User: The target is the thioesterase BacT from Streptococcus mutans.

Target sequence: MNKTKKVVLFCIPHAGGNSSIFNKWSGYMPDNIIFKPIELSGRGKRLNEKLDASFEDMIDDVFNSIKKIMVNFDMDYYIFGHSMGAWIVLELLYYFKEYHLPYPKGVIFSGNIPPCFYHKSDPPLHLLPDKIFLEEVSKLGGIPGKIIKEKQFVEYFVPIIKNDFKLIENYYFQQKQEKFPVKSLICSGKDDKFRVKDLVQWENYFIDKCSISLFKGGHFYIDDNIASLCNQIKDFIYM

Starting minibinder sequence: GQLEIMLSLIREILKDSLTDKQLKETLDDAAEVFNAVDKDKSGTLDRKELVKVMAHFRTLLSVDDFEYIIDELQ

A model of the two together, with the target as the first chain:
């Protein structure tokens, strides 16, 4: 194993998420994995910036964040994306192709299926009144129940997560014939709504078959499986 | 100032549950978020602004931790 070769790992959060969801991961990353959680515009460390106006603008912003770190693309890199972040990872592959930049060595799709197989809510969740919207989103498990009831937290969080849902609910994926020469890992909770037959559809975008890892828990299995998920990511990087 | 007190409280709460590396990165992030919220550079945040900073750490801090930190800074 080449455990001394430096690589970069970018991690992209879910709708409404911020970079802090990855804070505990750094304790599991050896020194040769340069760990780079992505902060999306309009939250956390970037709260003084505007929220993105479209999913395409969000992808552009993430692409620019990666370019700023990689500079000359002289290191191997990996991209992890959870939920909304998984769709950003897919779209980034088309950006690297379009701009003639080196592809990532591998990608990790967590907690989602390809956009073309996803059945959007009707009516869209972002059109619901704030209280009902939060109730529906909290069923996904990514928002602590007690904190949802705090008025000041709701006033801060609702604009962010509602905007992110608007972006993904208005997002139209254009079918493409591309198969990428990039290795891929699919991670999901066993109790999430996605069946294995739908998860394997990620293979349609790659020359090689995907690796699949299932964890106990639902859509936010990533909160309760940090050690085992990070070990699986390390095994994937070193394989 | 308020930032230094906040970082000291976060450090004390998390020192036994995080490695030194995780803790350093958490404190650096906390300072960065505090400065992003502190638009007028006053060095002092009101309760609404402090909630924005603390919301960033909702996966690391309990509700009781949030309330304790905010009360100490008010």
């Amino acid at each position: 194993m080449n455990k001394t070769k430096k690589v970069v790992l970018f991690c992209i959060p879910h709708a409404g998420g911020n970079s802090s969801i990855f804070n505990k991961w750094s304790g599991y990353m050896p020194d040769n994995i340069i760990f780079k959680p992505i902060e999306l515009s309009g939250r956390g460390k970037r709260l003084n910036e505007k929220l993105d106006a479209s999913f395409e603008d969000m992808i552009d912003d993430v692409f620019n964040s990666i370019k700023k770190i990689m500079v000359n693309f002289d290191m191997d890199y990996y991209i992890f994306g959870h939920s909304m972040g998984a769709w950003i990872v897919l779209e980034l592959l088309y950006y690297f192709k379009e701009y003639h930049l080196p592809y990532p060595k591998g990608v990790i799709f967590s907690g989602n299926i390809p956009p073309c197989f996803y059945h959007k809510s009707d009516p869209p969740l972002h059109l619901l009144p704030d209280k009902i919207f939060l109730e529906e989103v909290s069923k996904l498990g990514g928002i602590p129940g007690k904190i949802i009831k705090e008025k000041q937290f709701v006033e801060y969080f609702v604009p962010i997560i509602k905007n992110d849902f608007k972006l993904i609910e208005n997002y139209y994926f254009q079918q493409k014939q591309e198969k990428f020469p990039v290795k891929s890992l699919i991670c999901s909770g066993k109790d999430d709504k996605f069946r294995v037959k739908d998860l394997v559809q990620w293979e349609n975008y790659f020359i090689d078959k995907c690796s699949i890892s299932l964890f106990k828990g639902g859509h936010f299995y990533i909160d309760d499986n940090i050690a085992s998920l990070c070990n699986q990511i390390k095994d994937f990087i070193y394989m | 100032g308020q930032l230094e007190i906040m970082l000291s409280l976060i450090r004390e709460i998390l020192k036994d549950s995080l490695t030194d590396k995780q803790l350093k990165e958490t404190l650096d992030d906390a300072a960065e978020v505090f400065n992003a919220v502190d638009k007028d550079k006053s060095g002092t945040l009101d309760r609404k602004e402090l909630v924005k900073v603390m919301a960033h750490f909702r996966t690391l801090l309990s509700v009781d931790d949030f309330e304790y930190i905010i009360d100490e800074l008010q």

Model: Every structure and outcome here reflects a computed prediction of the interface, not a laboratory measurement.

User: How does the binder fare with Glu32Met?

Model: This mutant ranks about level with the start, which remains the running best. Glu32, in the binder's second helix, rests against the target's Lys45, while methionine has no well-defined placement. The negative charge here appears dispensable.

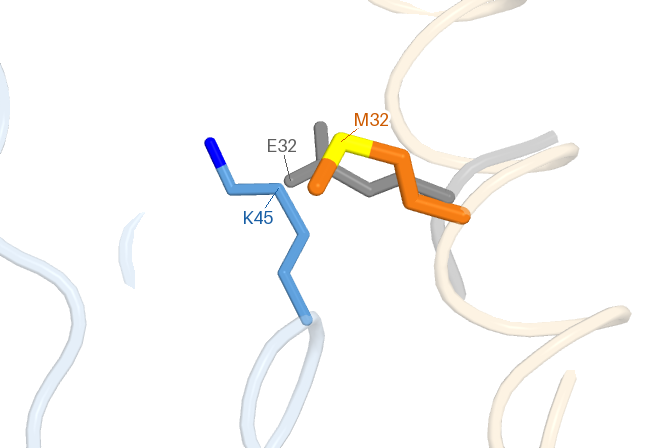
Glu32Met beside target Lys45, with the old side chain gray, the new one orange and the target residue blue. Only one of the repeated predictions is pictured each time, with dashes for its possible hydrogen bonds; a bond that most other predictions lack is treated as absent in the text.

User: What about Phe66Met?

Model: It ranks far higher and becomes the running best. In the fourth helix, Phe66 packs against the target's Ile147; methionine keeps that contact and also reaches Phe153. A flexible nonpolar chain probably fits this hydrophobic patch better than a rigid ring.

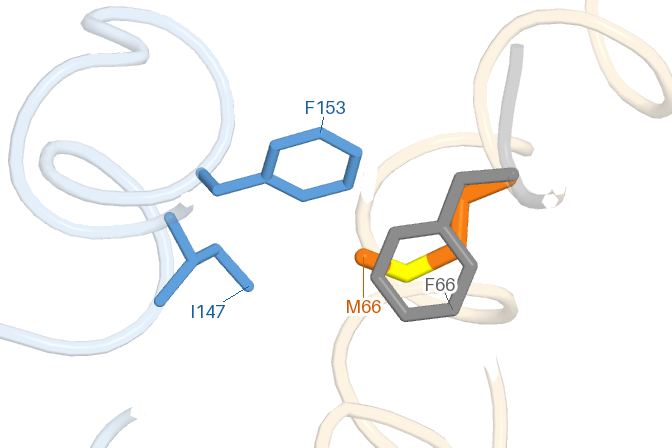
Phe66Met with target Ile147 and Phe153.

User: What does Thr59Gln do?

Model: The ranking hardly moves, so threonine stays. This binder loop residue only grazes the target's Ser20 and Ile21. The longer glutamine forms a hydrogen bond to the target backbone at Gly142, perhaps merely replacing a bond to water.

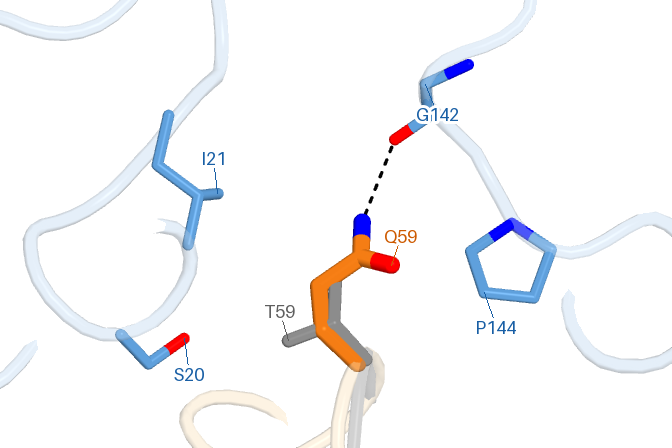
Thr59Gln among target Ser20, Ile21, Gly142 and Pro144.

User: And Leu18Phe?

Model: This mutant is expected to be a stronger binder, and the replacement is carried forward. Both side chains extend from a loop onto the target's Lys24, but the broad ring may cover the lysine's hydrocarbon stem better. Shifts elsewhere could also contribute: binder His56 gains a backbone hydrogen bond to target Asn18, and binder Ile70 meets target Phe153, although binder Lys21 loses its bond to the backbone of target Ser26.

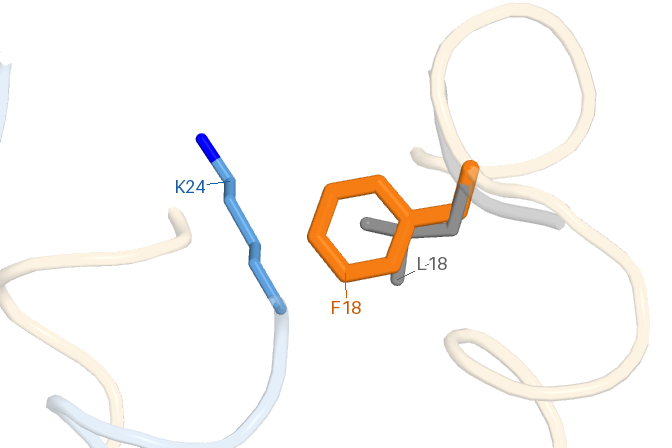
Leu18Phe next to target Lys24.

User: How does Met54Ile compare?

Model: It ranks about the same and is not kept. Met54, in the third helix, just brushes the target's Phe153, and isoleucine makes no consistent target contact. Binder Glu67 now meets that ring, and there was apparently little to lose at position 54.

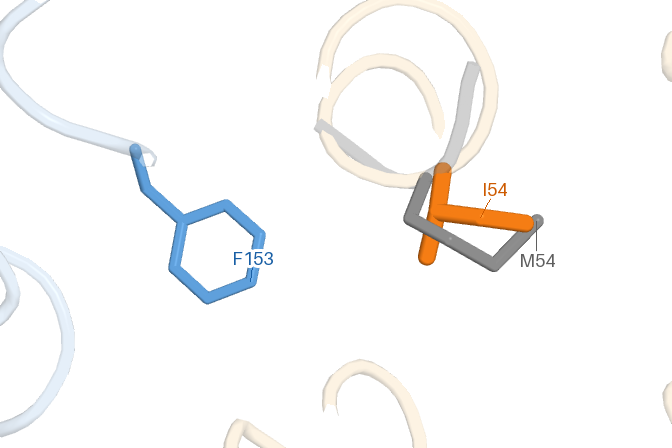
Met54Ile with target Phe153.

User: What happens with Phe57Ile?

Model: A far weaker binder is expected, so Phe57 stays. This third-helix residue only skims the target's Ser20 and Asn23, and isolinenear contact is limited to Ser20, so direct contacts do not explain the drop. The ring may instead support the binder's own shape. Consistent with that, binder Ala36, Lys52 and Val63 lose their respective contacts with target Lys45, Leu47 and Lys146, though binder Glu25 and Met54 gain others.

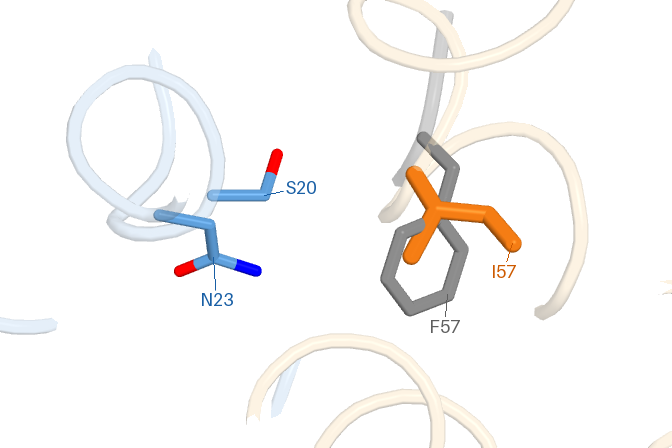
Phe57Ile with target Ser20 and Asn23.

User: And Met66Asp?

Model: That ranks far lower than the running best, which keeps methionine. Aspartate still touches the target's Phe153 but loses Ile147, and placing a charge against this nonpolar patch is probably costly. Binder Val63 also parts from target Lys146, and new contacts from binder Met54, Ala55 and Arg58 do not compensate.

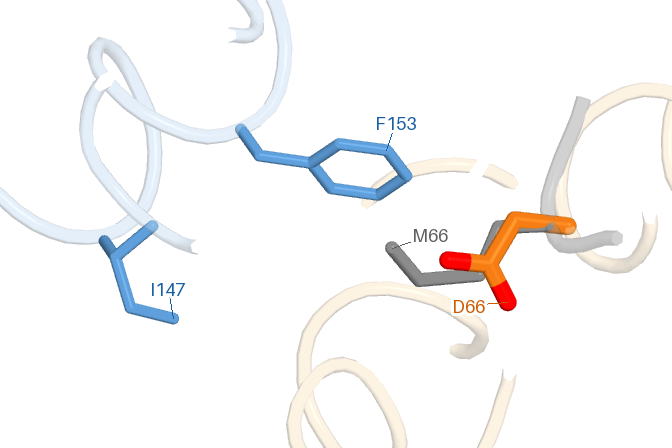
Met66Asp with target Ile147 and Phe153.

User: How does His56Tyr do?

Model: It ranks lower and is set aside. His56, in the third helix, lies against the target's Asn18, Ser20 and Gly44, hydrogen bonding to Asn18 and, through its backbone, to both Asn18 and Ser20. Tyrosine keeps the packing and the Ser20 bond but trades the Asn18 bonds for one to target Ser19. Its larger ring may shift the binder, whose Ala36 and Ile70 lose their packing on the target.

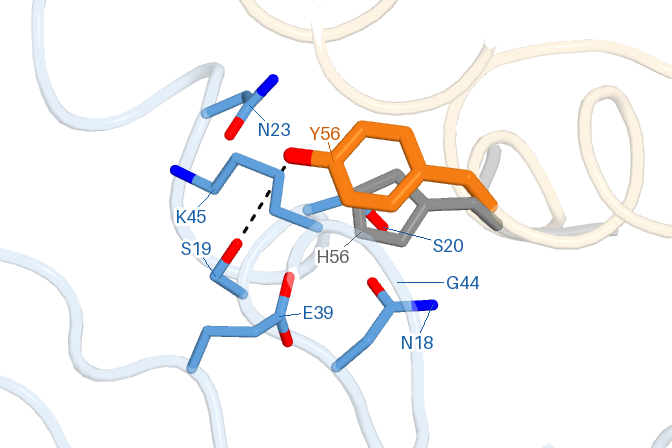
His56Tyr among target Asn18, Ser19, Ser20, Asn23, Glu39, Gly44 and Lys45.

User: What about Phe57Asn?

Model: This mutant is expected to be a weaker binder, leaving the running best unchanged. Asparagine, like phenylalanine, hardly reaches the target's Ser20, and binder Ile70 slips off target Phe153. The effect looks indirect, perhaps because a small polar residue cannot supply the ring's structural support.

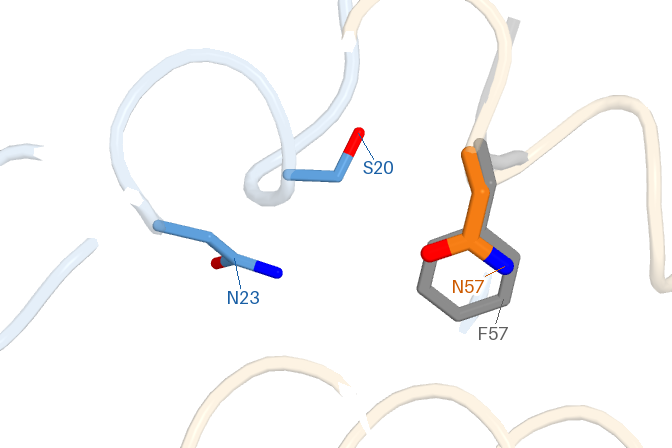
Phe57Asn with target Ser20 and Asn23.

User: And His56Thr?

Model: It roughly ties with the running best, so histidine stays. Threonine retains packing against the target's Asn18 and Gly44 and the backbone bond to Ser20. It gives up the hydrogen bonds to Asn18 but bonds to target Tyr156. This polar site seems to accommodate a compact replacement more readily than tyrosine.

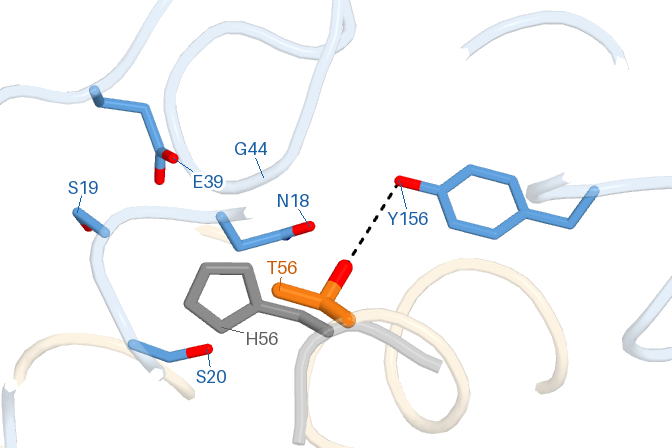
His56Thr among target Asn18, Ser19, Ser20, Glu39, Gly44 and Tyr156.

User: Where does Phe57Gln rank?

Model: Lower, so it is not kept. Glutamine makes only glancing contact with the target's Asn23. Binder His56 loses its backbone bond to target Asn18, binder Ile70 leaves target Phe153, and binder Asp29 approaches the similarly charged target Glu39. Again, the ring seems to matter by positioning other residues.

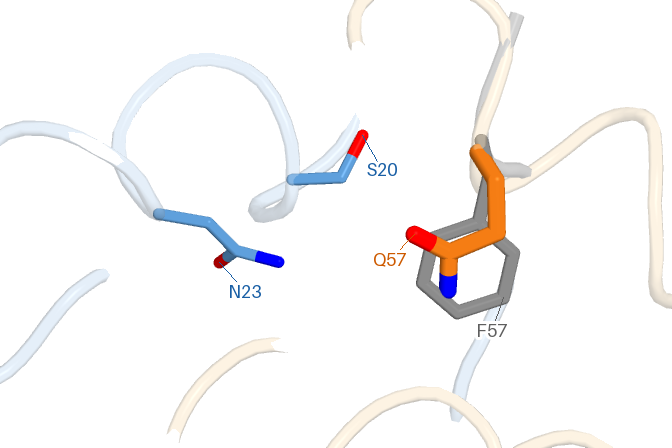
Phe57Gln with target Ser20 and Asn23.

User: What does Glu25Phe do?

Model: The mutant is expected to be a far stronger binder and becomes the running best. Glu25, in the second helix, packs only against the target's Ser26. Phenylalanine adds target Asn23, Phe35 and Pro37, while binder Lys21 settles against target Gly27. The ring likely covers a nonpolar surface on Phe35 and Pro37 that suits a carboxylate poorly.

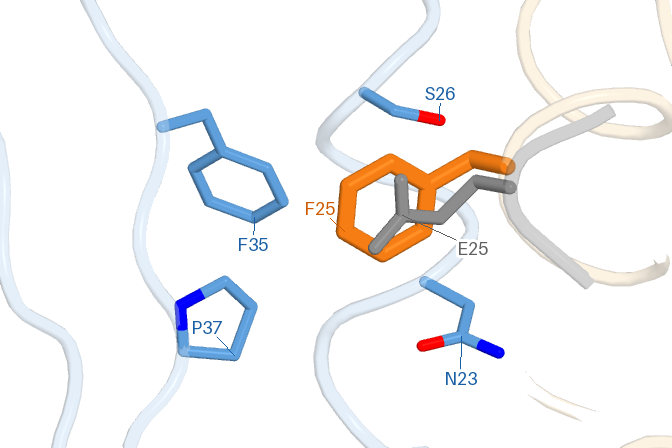
Glu25Phe with target Asn23, Ser26, Phe35 and Pro37.

User: And Thr26Ile, next door?

Model: It ranks lower, and threonine is retained. Isoleucine packs against the target's Asn23, which threonine scarcely reaches. However, binder Lys21, Gln22 and Ala55 lose their packing on target Gly27, Lys24 and Phe153, respectively. The extra nonpolar bulk may nudge the binder out of position.

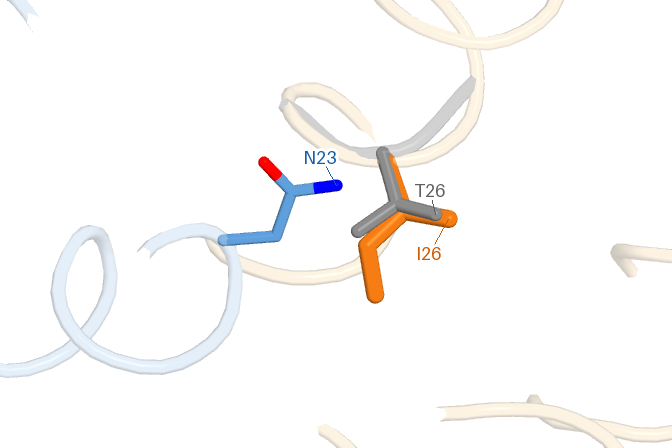
Thr26Ile beside target Asn23.

User: How does Lys39Ala fare?

Model: Predicted binding is essentially unchanged, as is the running best. Lys39 leans from a binder loop onto the target's Asn48, which alanine only brushes. That contact seems to contribute little.

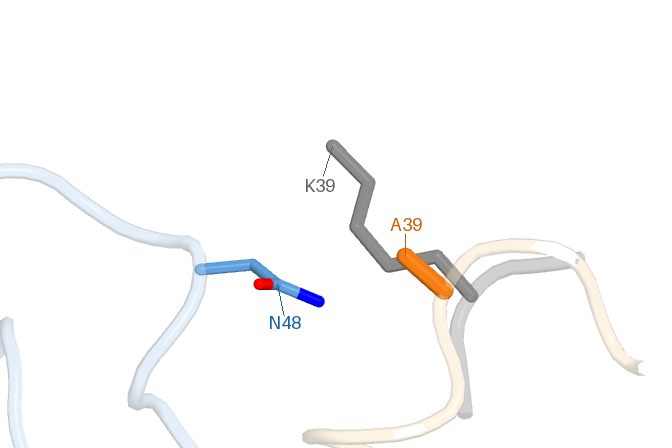
Lys39Ala beside target Asn48.

User: What about Glu32Gln?

Model: It ranks about the same and is not carried forward. Glutamine rests on the target's Lys45 just as glutamate does. Together with the methionine mutant, this suggests that position 32 needs no charge despite the neighboring lysine.

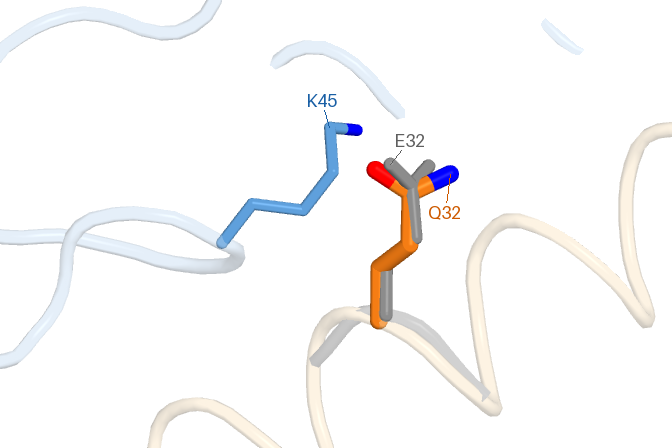
Glu32Gln beside target Lys45.

User: And Phe25Tyr?

Model: The two rank about equally, so phenylalanine stays. Tyrosine covers the same target residues, Asn23, Ser26, Phe35 and Pro37. The shared aromatic ring is probably what counts, with the hydroxyl simply tolerated.

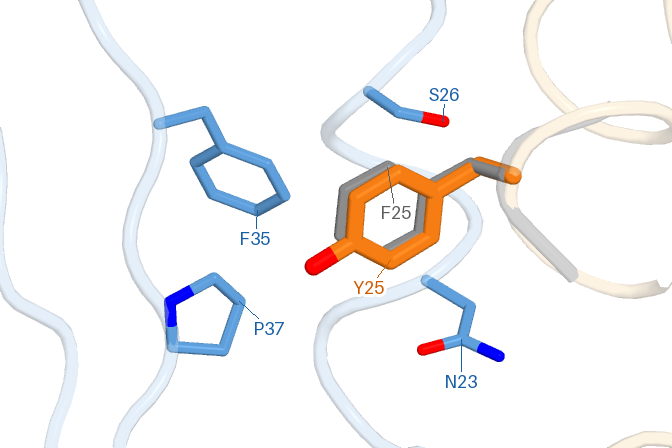
Phe25Tyr with target Asn23, Ser26, Phe35 and Pro37.

User: What happens with Asp29His?

Model: The ranking holds steady, and aspartate is kept. Asp29, in the second helix, hydrogen bonds to the target's Asn23 and forms a salt bridge with Lys45, but sits near the negative Glu39. Histidine loses both charge interactions, keeps the Asn23 bond, bonds to target Ser19 and packs against Ser19 and Ser20. Other contacts, including those of binder His56, rearrange, and the gains and losses plausibly cancel.

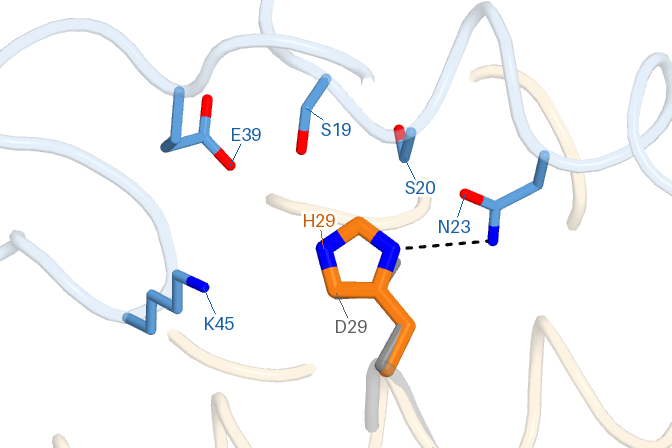
Asp29His among target Ser19, Ser20, Asn23, Glu39 and Lys45.

User: Which design is best overall?

Model: The one combining Leu18Phe, Glu25Phe and Phe66Met. It ranks far higher than the start, and its interface is predicted with confidence.

Its sequence is: GQLEIMLSLIREILKDSFTDKQLKFTLDDAAEVFNAVDKDKSGTLDRKELVKVMAHFRTLLSVDDMEYIIDELQ

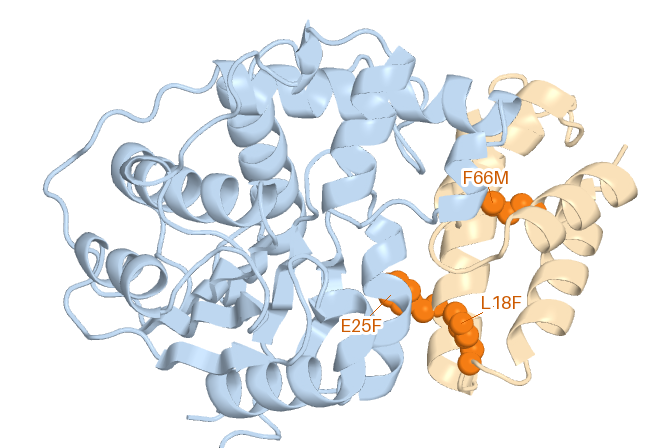
The whole final complex, with the target pale blue, the binder pale orange and the Leu18Phe, Glu25Phe and Phe66Met side chains as orange spheres.

User: What does this target want from a binder?

Model: The predictions favor well-fitted nonpolar side chains at separate sites. Binder position 25 does best with an aromatic ring, phenylalanine or tyrosine, over the target's Phe35 and Pro37. Position 66 favors flexible methionine at the target's Ile147 and Phe153 patch, where it packs on Phe153 in the final design. Phenylalanine at 18, against target Lys24, brings a more modest gain.

Between these sites, binder position 56 suits histidine or threonine against the target's Asn18, Ser20 and Gly44, and position 29 accepts aspartate or histidine bonding to target Asn23. Binder Phe57 is worth keeping despite its slight target contact, whereas positions 32, 39, 54 and 59 are indifferent to the replacements tried.

The predictions disfavor aspartate at 66, tyrosine at 56, isoleucine at 26, and exchanging the ring at 57 for a smaller aliphatic or polar side chain.